Client: My target is acetolactate synthase from Alphaproteobacteria, possibly just one domain of it: MTERLTIHFTPAEGAVLRMLGLVERRGYLLRHVTMKEDGGTASLVIDVEPRDSGRRVEVVAQQLGRLIDVNSVNLATPDAGSFS

The starting binder is this nanobody: EVQLVESGGGLVQPGGSLTLSCAASGSDLRFSKMAWYRQAPGKKRELVAGITDDGDTAYMDSVKGRFTISRDNAKNSVYLQMNSLRAEDTAVYYCAASAIIGYGYSYWGQGTLVTVSS

Predicted starting complex, target first:
Amino acid sequence: MTERLTIHFTPAEGAVLRMLGLVERRGYLLRHVTMKEDGGTASLVIDVEPRDSGRRVEVVAQQLGRLIDVNSVNLATPDAGSFS
Amino acid sequence: EVQLVESGGGLVQPGGSLTLSCAASGSDLRFSKMAWYRQAPGKKRELVAGITDDGDTAYMDSVKGRFTISRDNAKNSVYLQMNSLRAEDTAVYYCAASAIIGYGYSYWGQGTLVTVSS
């Protein structure tokens, strides 16, 4: 089951790698990653799938949300047609 | 209801100093990350400095060595000491704090204006 994390953050050296590493260390496969930067802010959209059952993406979102440079994290399910 | 109230903004000459204060009420923020953001006219709001619940800090590159964030959990407050101020530091400064259950910064103050001008 694919989940989408949208992270709004302040760009800084190593921020994207730090966030991707956190997600991967929590047992998620990264299926699609998009970044957009606009002025002093940025967004990172990550489509993830758990490596095994029982993982909760909300835990990862909370952990991302504890990072100083992260403004907000939103959770969603990607549109079904986006891969066809 | 959680409220964050900023104070200490004003007009200051380049090279001057200001201390911003942010007092929180309505919830104990000891376990929250807290931060100062700023927004200049025509620009997006940006993180200036942040502090974790256990005291680790981070700063945007342009303010490192000039600004210091600190917190006083007994007063439920966070501070920003701003030294060696420059014209580009002119902005509305906002205090922010995370909730215990949440994904990022959930509480925001109304802002305090800092103007750095000759």
């Amino acid at each position: 089951m694919t989940e989408r994390l949208t992270i709004h953050f302040t760009p800084a050296e190593g921020a994207v790698l730090r966030m991707l590493g956190l997600v991967e260390r929590r047992g998620y496969l990264l299926r699609h990653v998009t970044m957009k930067e606009d002025g002093g802010t940025a967004s990172l959209v990550i489509d993830v799938e758990p490596r095994d059952s029982g993982r909760r993406v909300e835990v990862v979102a909370q952990q991302l949300g504890r990072l100083i440079d992260v403004n907000s994290v939103n959770l969603a399910t990607p549109d079904a047609g986006s891969f066809s | 209801e959680v409220q964050l109230v900023e104070s200490g903004g004003g007009l200051v000459q380049p090279g001057g100093s200001l201390t911003l204060s942010c007092a929180a009420s309505g919830s104990d923020l000891r376990f929250s990350k807290m931060a100062w953001y700023r927004q200049a006219p025509g620009k997006k709001r940006e993180l200036v400095a942040g502090i974790t619940d256990d005291g680790d800090t981070a700063y945007m590159d342009s303010v490192k060595g000039r600004f210091t964030i600190s917190r006083d959990n007994a007063k439920n407050s966070v501070y920003l000491q701003m030294n060696s101020l420059r014209a580009e530091d002119t902005a509305v400064y906002y205090c922010a704090a995370s909730a215990i259950i949440g994904y990022g910064y959930s509480y925001w103050g109304q802002g305090t204006l800092v103007t750095v001008s000759s």

Where does it sit?

Consultant: The site spans a target helix carrying A61, Q62, G65 and R66, the loop from L67 to V70, and the strand that follows from N71, with T10, A12 and D38 nearby. Numbering is sequential along each chain and follows no antibody scheme. All the structures and outcomes here are computed, so experiments might show something different. Each round is compared with the parent sequence, meaning the best design so far.

Client: The first round is K33F, in the binder's CDR1. What happens?

Consultant: K33 hydrogen-bonds to the backbone of target G65, L67 and V70 and rests against R66. With phenylalanine, predicted binding is greatly reduced, and no reliable complex emerges. Lysine's ammonium group probably suits the carbonyls exposed at the helix end, to which phenylalanine can donate no hydrogen bonds.

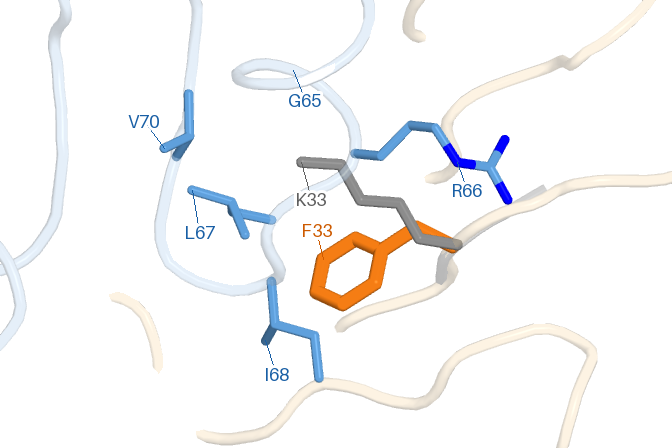
K33F overlaid on the parent's pose, with the old side chain gray, the new one orange, and target G65, R66, L67, I68 and V70 blue. In every panel, a dashed line is a polar contact in that particular model; the text counts only contacts that most of the models share.

Client: What about Y105T, in CDR3?

Consultant: Y105 hydrogen-bonds to the backbone of target I68, lies against V70 and N71, and pairs backbone to backbone with N71. Threonine comes out far behind in the prediction, with no dependable placement. It is probably too short to fill the ring's space or reach the target loop.

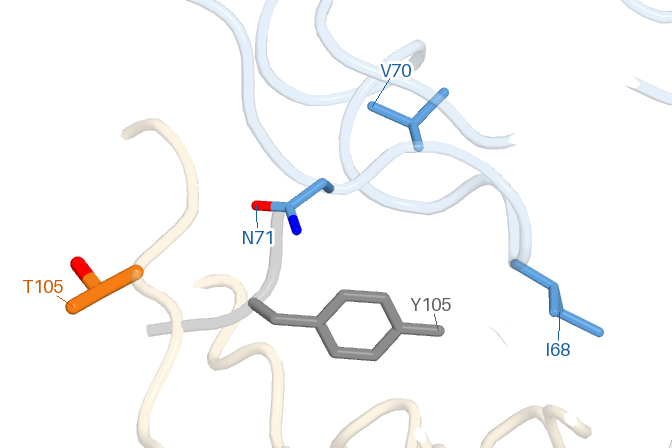
Y105T overlaid on the parent's pose, with target I68, V70 and N71.

Client: And I101G, in the same loop?

Consultant: I101 only grazes target Q62. The change is predicted to be beneficial and enters the parent sequence. Glycine grazes Q62 too, while binder D53 loses its salt bridge to target R66, so the contacts don't explain the gain. Extra backbone freedom may help CDR3 settle.

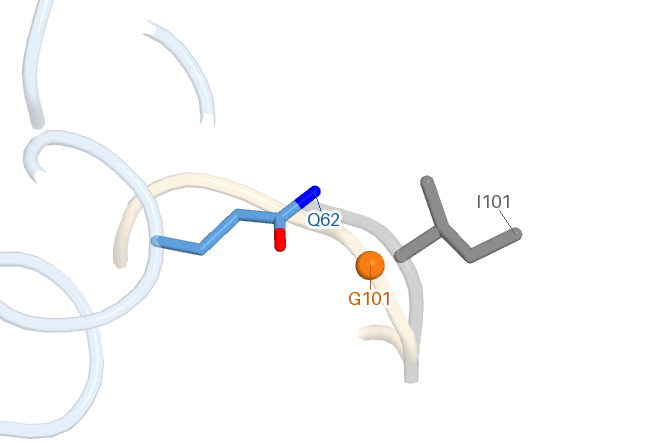
I101G beside target Q62.

Client: How does G104Y fare?

Consultant: G104 lightly brushes target G65, V70, N71 and S72. Tyrosine is predicted to be strongly deleterious, and the binder's position becomes uncertain. A large ring probably lacks room where the two backbones run so close.

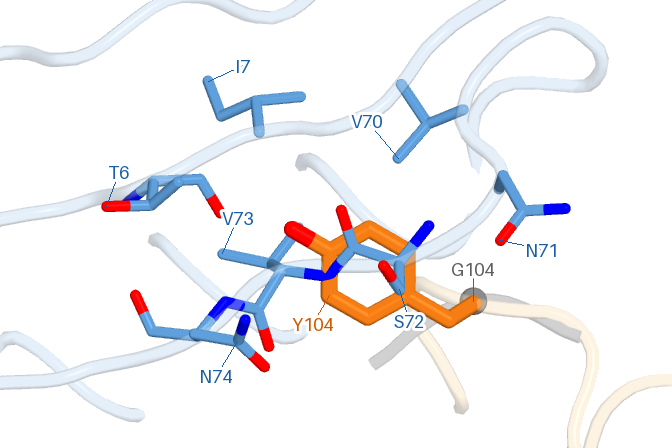
G104Y overlaid on the parent's pose, with target T6, I7 and V70 through N74.

Client: Suppose Y103F and G104Q go in together?

Consultant: Y103 lies against target A61, Q62, V73 and L75 and shares a backbone hydrogen bond with V73, while G104 skims the target strand. The pair comes out far behind in the prediction and gives no trustworthy complex. Crowding by glutamine is plausible, but its effect can't be separated from the loss of the hydroxyl.

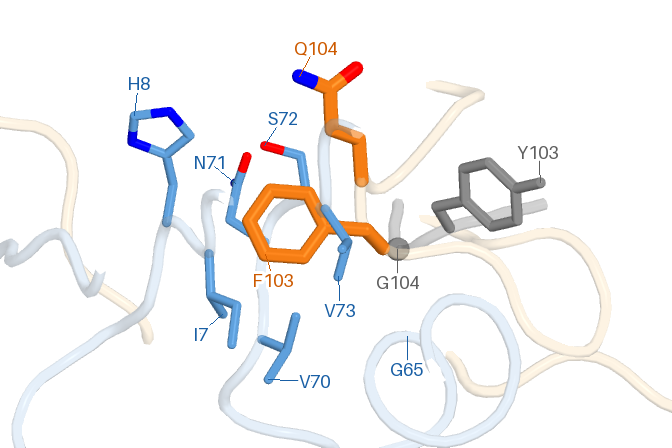
Y103F and G104Q overlaid on the parent's pose, with target I7, H8, G65 and V70 through V73.

Client: What does Y103E do alone?

Consultant: It replaces the ring that spans the target's helix and strand. Predicted binding is sharply reduced, with no convincing arrangement of the chains. A carboxylate is probably a poor match for the nonpolar surface of target A61, V73 and L75.

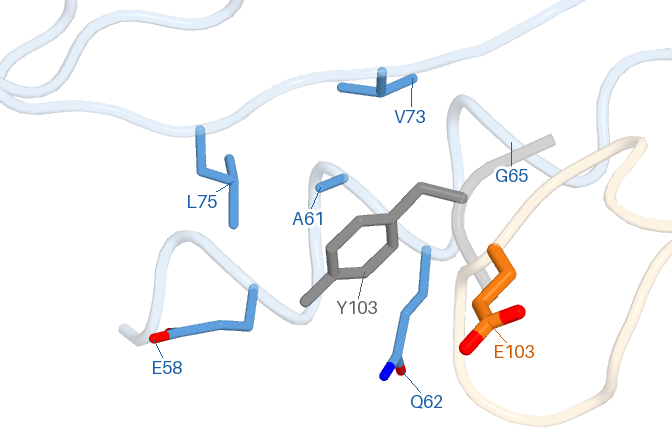
Y103E overlaid on the parent's pose, with target A61, Q62, V73 and L75.

Client: And Y103I?

Consultant: The same tyrosine contacts are at stake. This change is predicted to be strongly deleterious, and the binder again has no reliable placement. Being hydrophobic seems insufficient, perhaps because a short, branched side chain covers less of the patch than a ring.

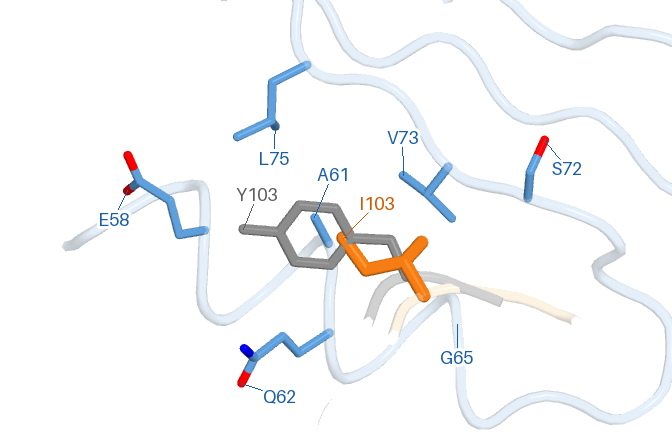
Y103I with target A61, Q62, V73 and L75.

Client: What about D56E, in CDR2, with Y105F?

Consultant: D56 has only a glancing contact with target I68, whose backbone takes a hydrogen bond from binder Y105. In the prediction this variant comes out far behind, without a dependable complex. Losing the tyrosine hydroxyl is a reasonable suspect, though neither change is tested alone.

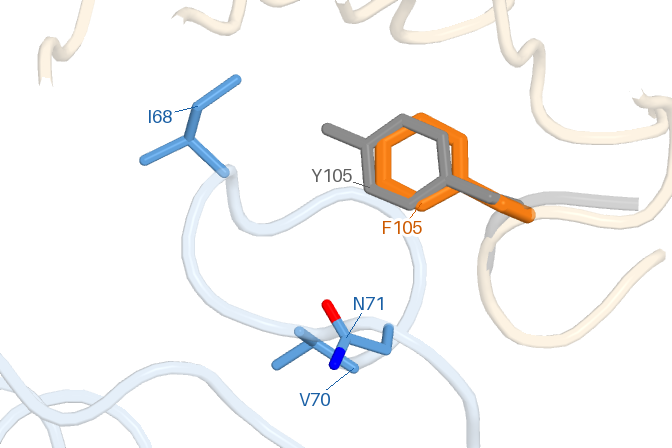
Y105F with target I68, V70 and N71.

Client: How about G104E?

Consultant: The glycine sits just within reach of target G65 and V70 through S72. Predicted binding is greatly reduced, and no clear binding geometry results. Glutamate would probably force both bulk and an unpaired charge into a narrow space.

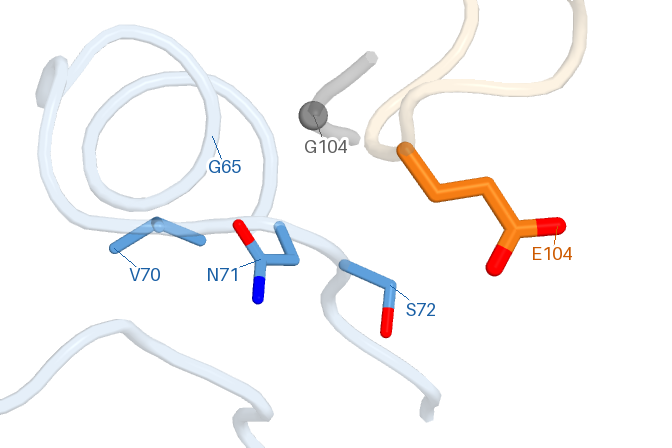
G104E with target G65, V70, N71 and S72.

Client: What happens with G102R?

Consultant: G102 makes faint contact with target Q62. Arginine comes out behind in the prediction. It finds no lasting partner on the target, so it may restrict the loop while offering nothing in return.

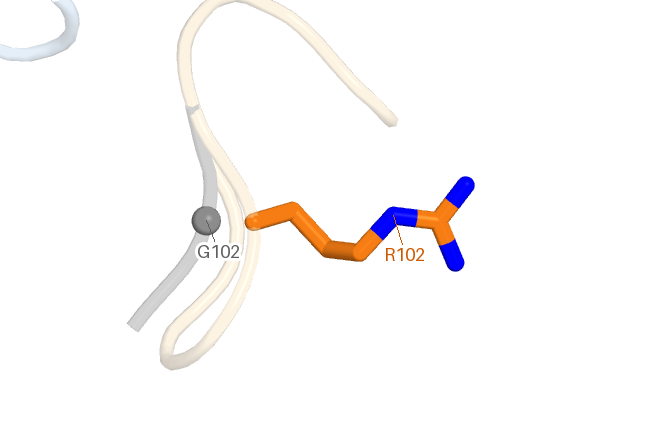
G102R, with no target residue close enough to draw.

Client: And G104S?

Consultant: This adds a small side chain where glycine brushes target G65, V70, N71 and S72. On this parent sequence it is predicted to be strongly deleterious, leaving the complex uncertain. Tight space or glycine's backbone flexibility could matter in this setting, but there are no reliable contacts to judge by.

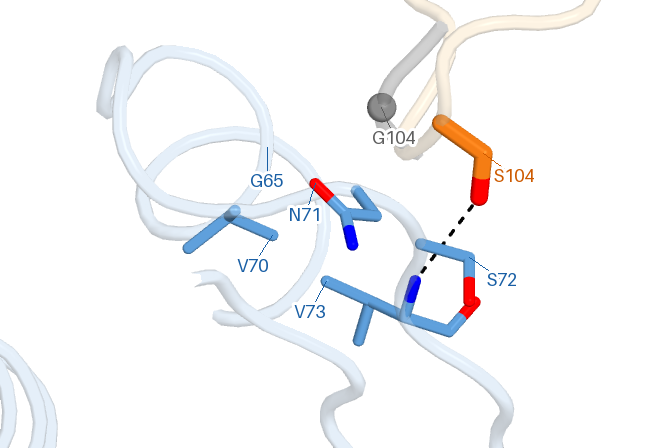
G104S with target G65 and V70 through V73.

Client: What does G50Y do in CDR2?

Consultant: G50 just reaches target I68. With tyrosine, predicted binding is much reduced, and the binder has no settled position. Binder L47, T52 and A58 already surround that isoleucine, so a ring probably crowds it out.

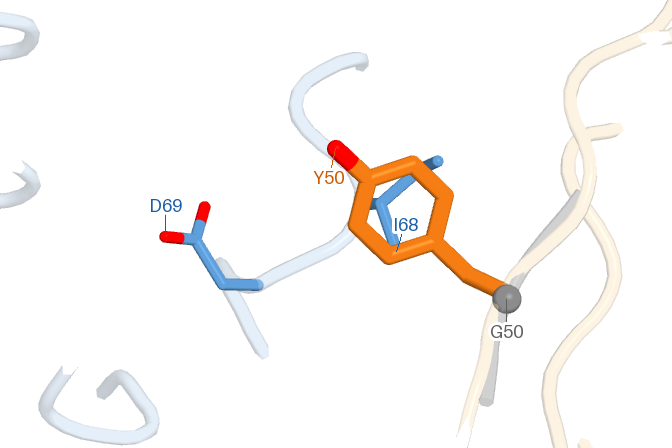
G50Y overlaid on the parent's pose, with target I68 and D69.

Client: What if A58L is combined with Y103I?

Consultant: Binder A58 rests on target I68, and Y103 covers target A61, Q62, V73 and L75. The combination comes out behind in the prediction. L58 touches target I68 and D69, and binder M60 gains contact with target T10 and A12. I103 keeps the backbone bond and most of the packing but misses target L75. The setback is smaller than with Y103I alone, suggesting that leucine partly compensates.

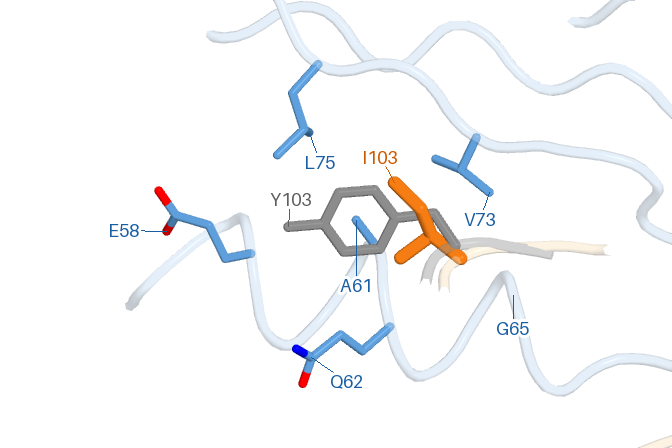
Y103I with target E58, A61, Q62, G65, V73 and L75.

Client: And A58L by itself?

Consultant: The alanine's only packing partner is target I68. Predicted binding is improved, so A58L joins I101G in the parent sequence. Leucine reaches target A12, I68 and D69, and binder M60 also meets A12, although binder K44 loses contact with target T41. The longer nonpolar side chain likely fills space that alanine leaves open.

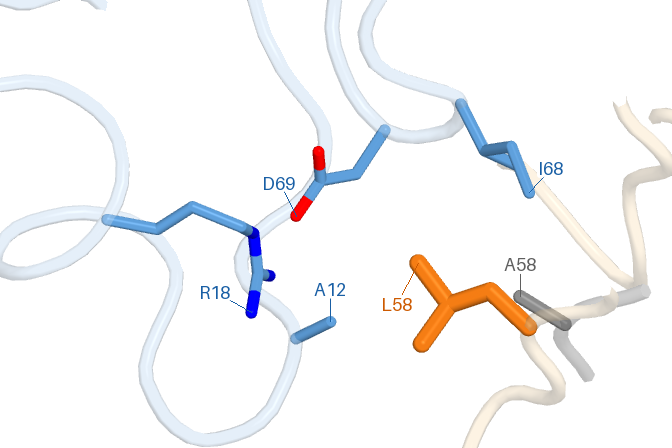
A58L with target A12, R18, I68 and D69.

Client: On that parent sequence, how do Y103I and G104S fare together?

Consultant: Y103 spans helix and strand and bonds to the backbone of target V73, while G104 skims the surface beside it. Together the changes are predicted to be strongly deleterious. I103 touches only target G65 and V73, without the backbone bond, and S104 grazes target N71 and S72. Hydrogen bonds from binder G101 to target Q62 and from binder Y105 to target N71 also disappear, suggesting that CDR3 loosens along its length.

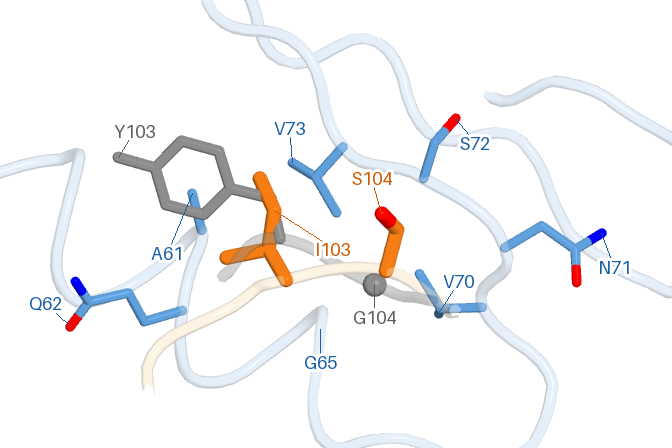
Y103I and G104S with target A61, Q62, G65 and V70 through V73.

Client: What about Y105H?

Consultant: The tyrosine bonds to the backbones of target I68 and N71 and lies against V70 and N71. Histidine comes out far behind in the prediction. It keeps the N71 contacts but loses I68 and V70. Binder L47 and L58 also slip off target D69, while binder Y37 gains a hydrogen bond to target N71. The smaller ring probably cannot reach the loop backbone as tyrosine's hydroxyl does.

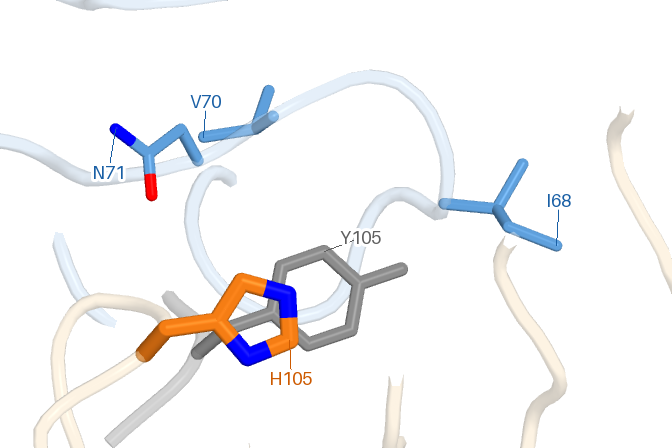
Y105H with target I68, V70 and N71.

Client: And G104S alone, with L58 now present?

Consultant: The glycine still has its light contacts with target G65, V70, N71 and S72. Predicted binding is essentially unchanged, and the parent sequence keeps glycine. Serine settles against target S72, while binder L47 loses contact with target I68. So serine can fit, perhaps because L58 steadies the complex enough to absorb a change that is costly without it.

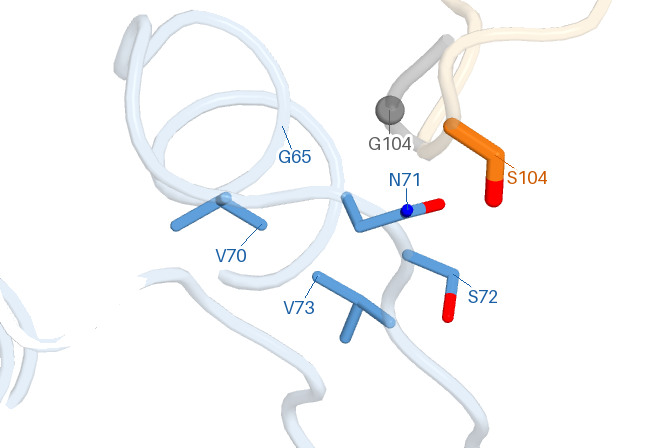
G104S with target G65, V70, N71, S72 and V73.

Client: What do L29S in CDR1 and S98G in CDR3 do together?

Consultant: Neither original residue has a persistent contact with the target. The pair comes out ahead in the prediction, and both changes are carried forward. The new residues make no steady contact either, but binder S32 now leans on target R66, and binder Y103 loses target L75. An indirect effect on loop shape is plausible, and neither change can be credited separately.

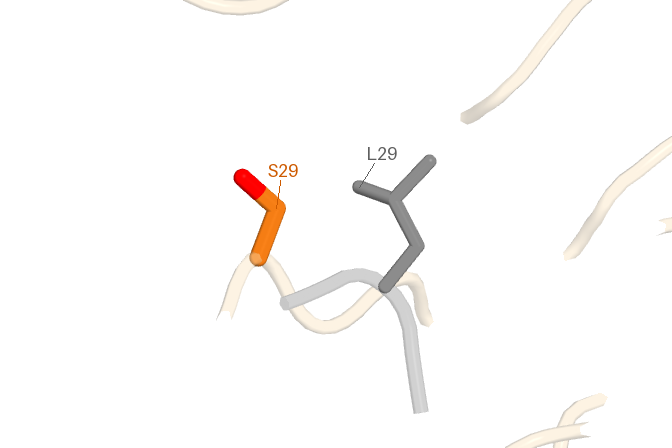
L29S, with the old binder overlaid on the new pose and no target residue close enough to draw.

Client: How about G101R with Y103D?

Consultant: The backbone of G101 hydrogen-bonds to target Q62, and Y103 lies against target A61, Q62 and V73. Predicted binding is reduced. R101 merely brushes Q62, and D103 keeps the backbone bond to V73 but none of the packing. Binder Y105 stops packing against target N71, and binder D61 ends up near the like charge of target E13. Losing the ring probably matters, though the arginine may contribute.

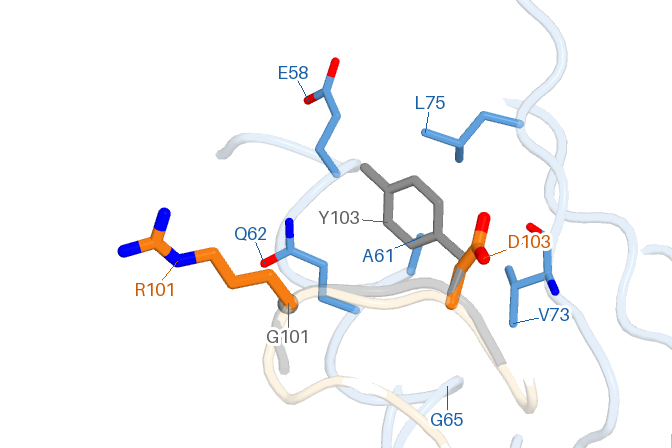
G101R and Y103D with target A61, Q62, V73 and L75.

Client: Which design is best overall?

Consultant: The one carrying L29S, A58L, S98G and I101G. It comes out far ahead of the start in the prediction, with a confidently modelled interface: EVQLVESGGGLVQPGGSLTLSCAASGSDSRFSKMAWYRQAPGKKRELVAGITDDGDTLYMDSVKGRFTISRDNAKNSVYLQMNSLRAEDTAVYYCAAGAIGGYGYSYWGQGTLVTVSS

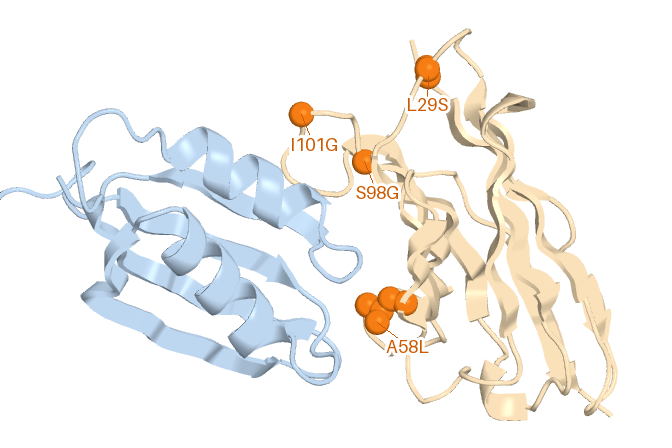
The whole final complex, with the target pale blue, the binder pale orange and side chains that differ from the start as orange spheres.

Client: So what does this target want from a binder?

Consultant: The predictions favor a binder that satisfies the target's exposed backbone. Binder K33 bonds to target G65, L67 and V70, while binder Y103 and Y105 pair with the target strand at V73 and N71. Tyrosine is preferred at both positions, apparently for its broad ring at 103 and for its ring and hydroxyl at 105.

They also favor nonpolar packing around target I68 from binder L47, T52 and a leucine at 58. In the best design, binder K44 and D53 add salt bridges to target D38 and R66, respectively, and binder S32 touches R66. Glycine suits binder positions 50, 101, 102 and 104, and S29 with G98 is favored as a pair.

The predictions argue against bulk at 50 or 104, acidic residues at 103 or 104, arginine at 102, and replacing K33 or either tyrosine. Serine at 104 is tolerated only with both L58 and Y103 in place, so judge each change against the sequence that carries it.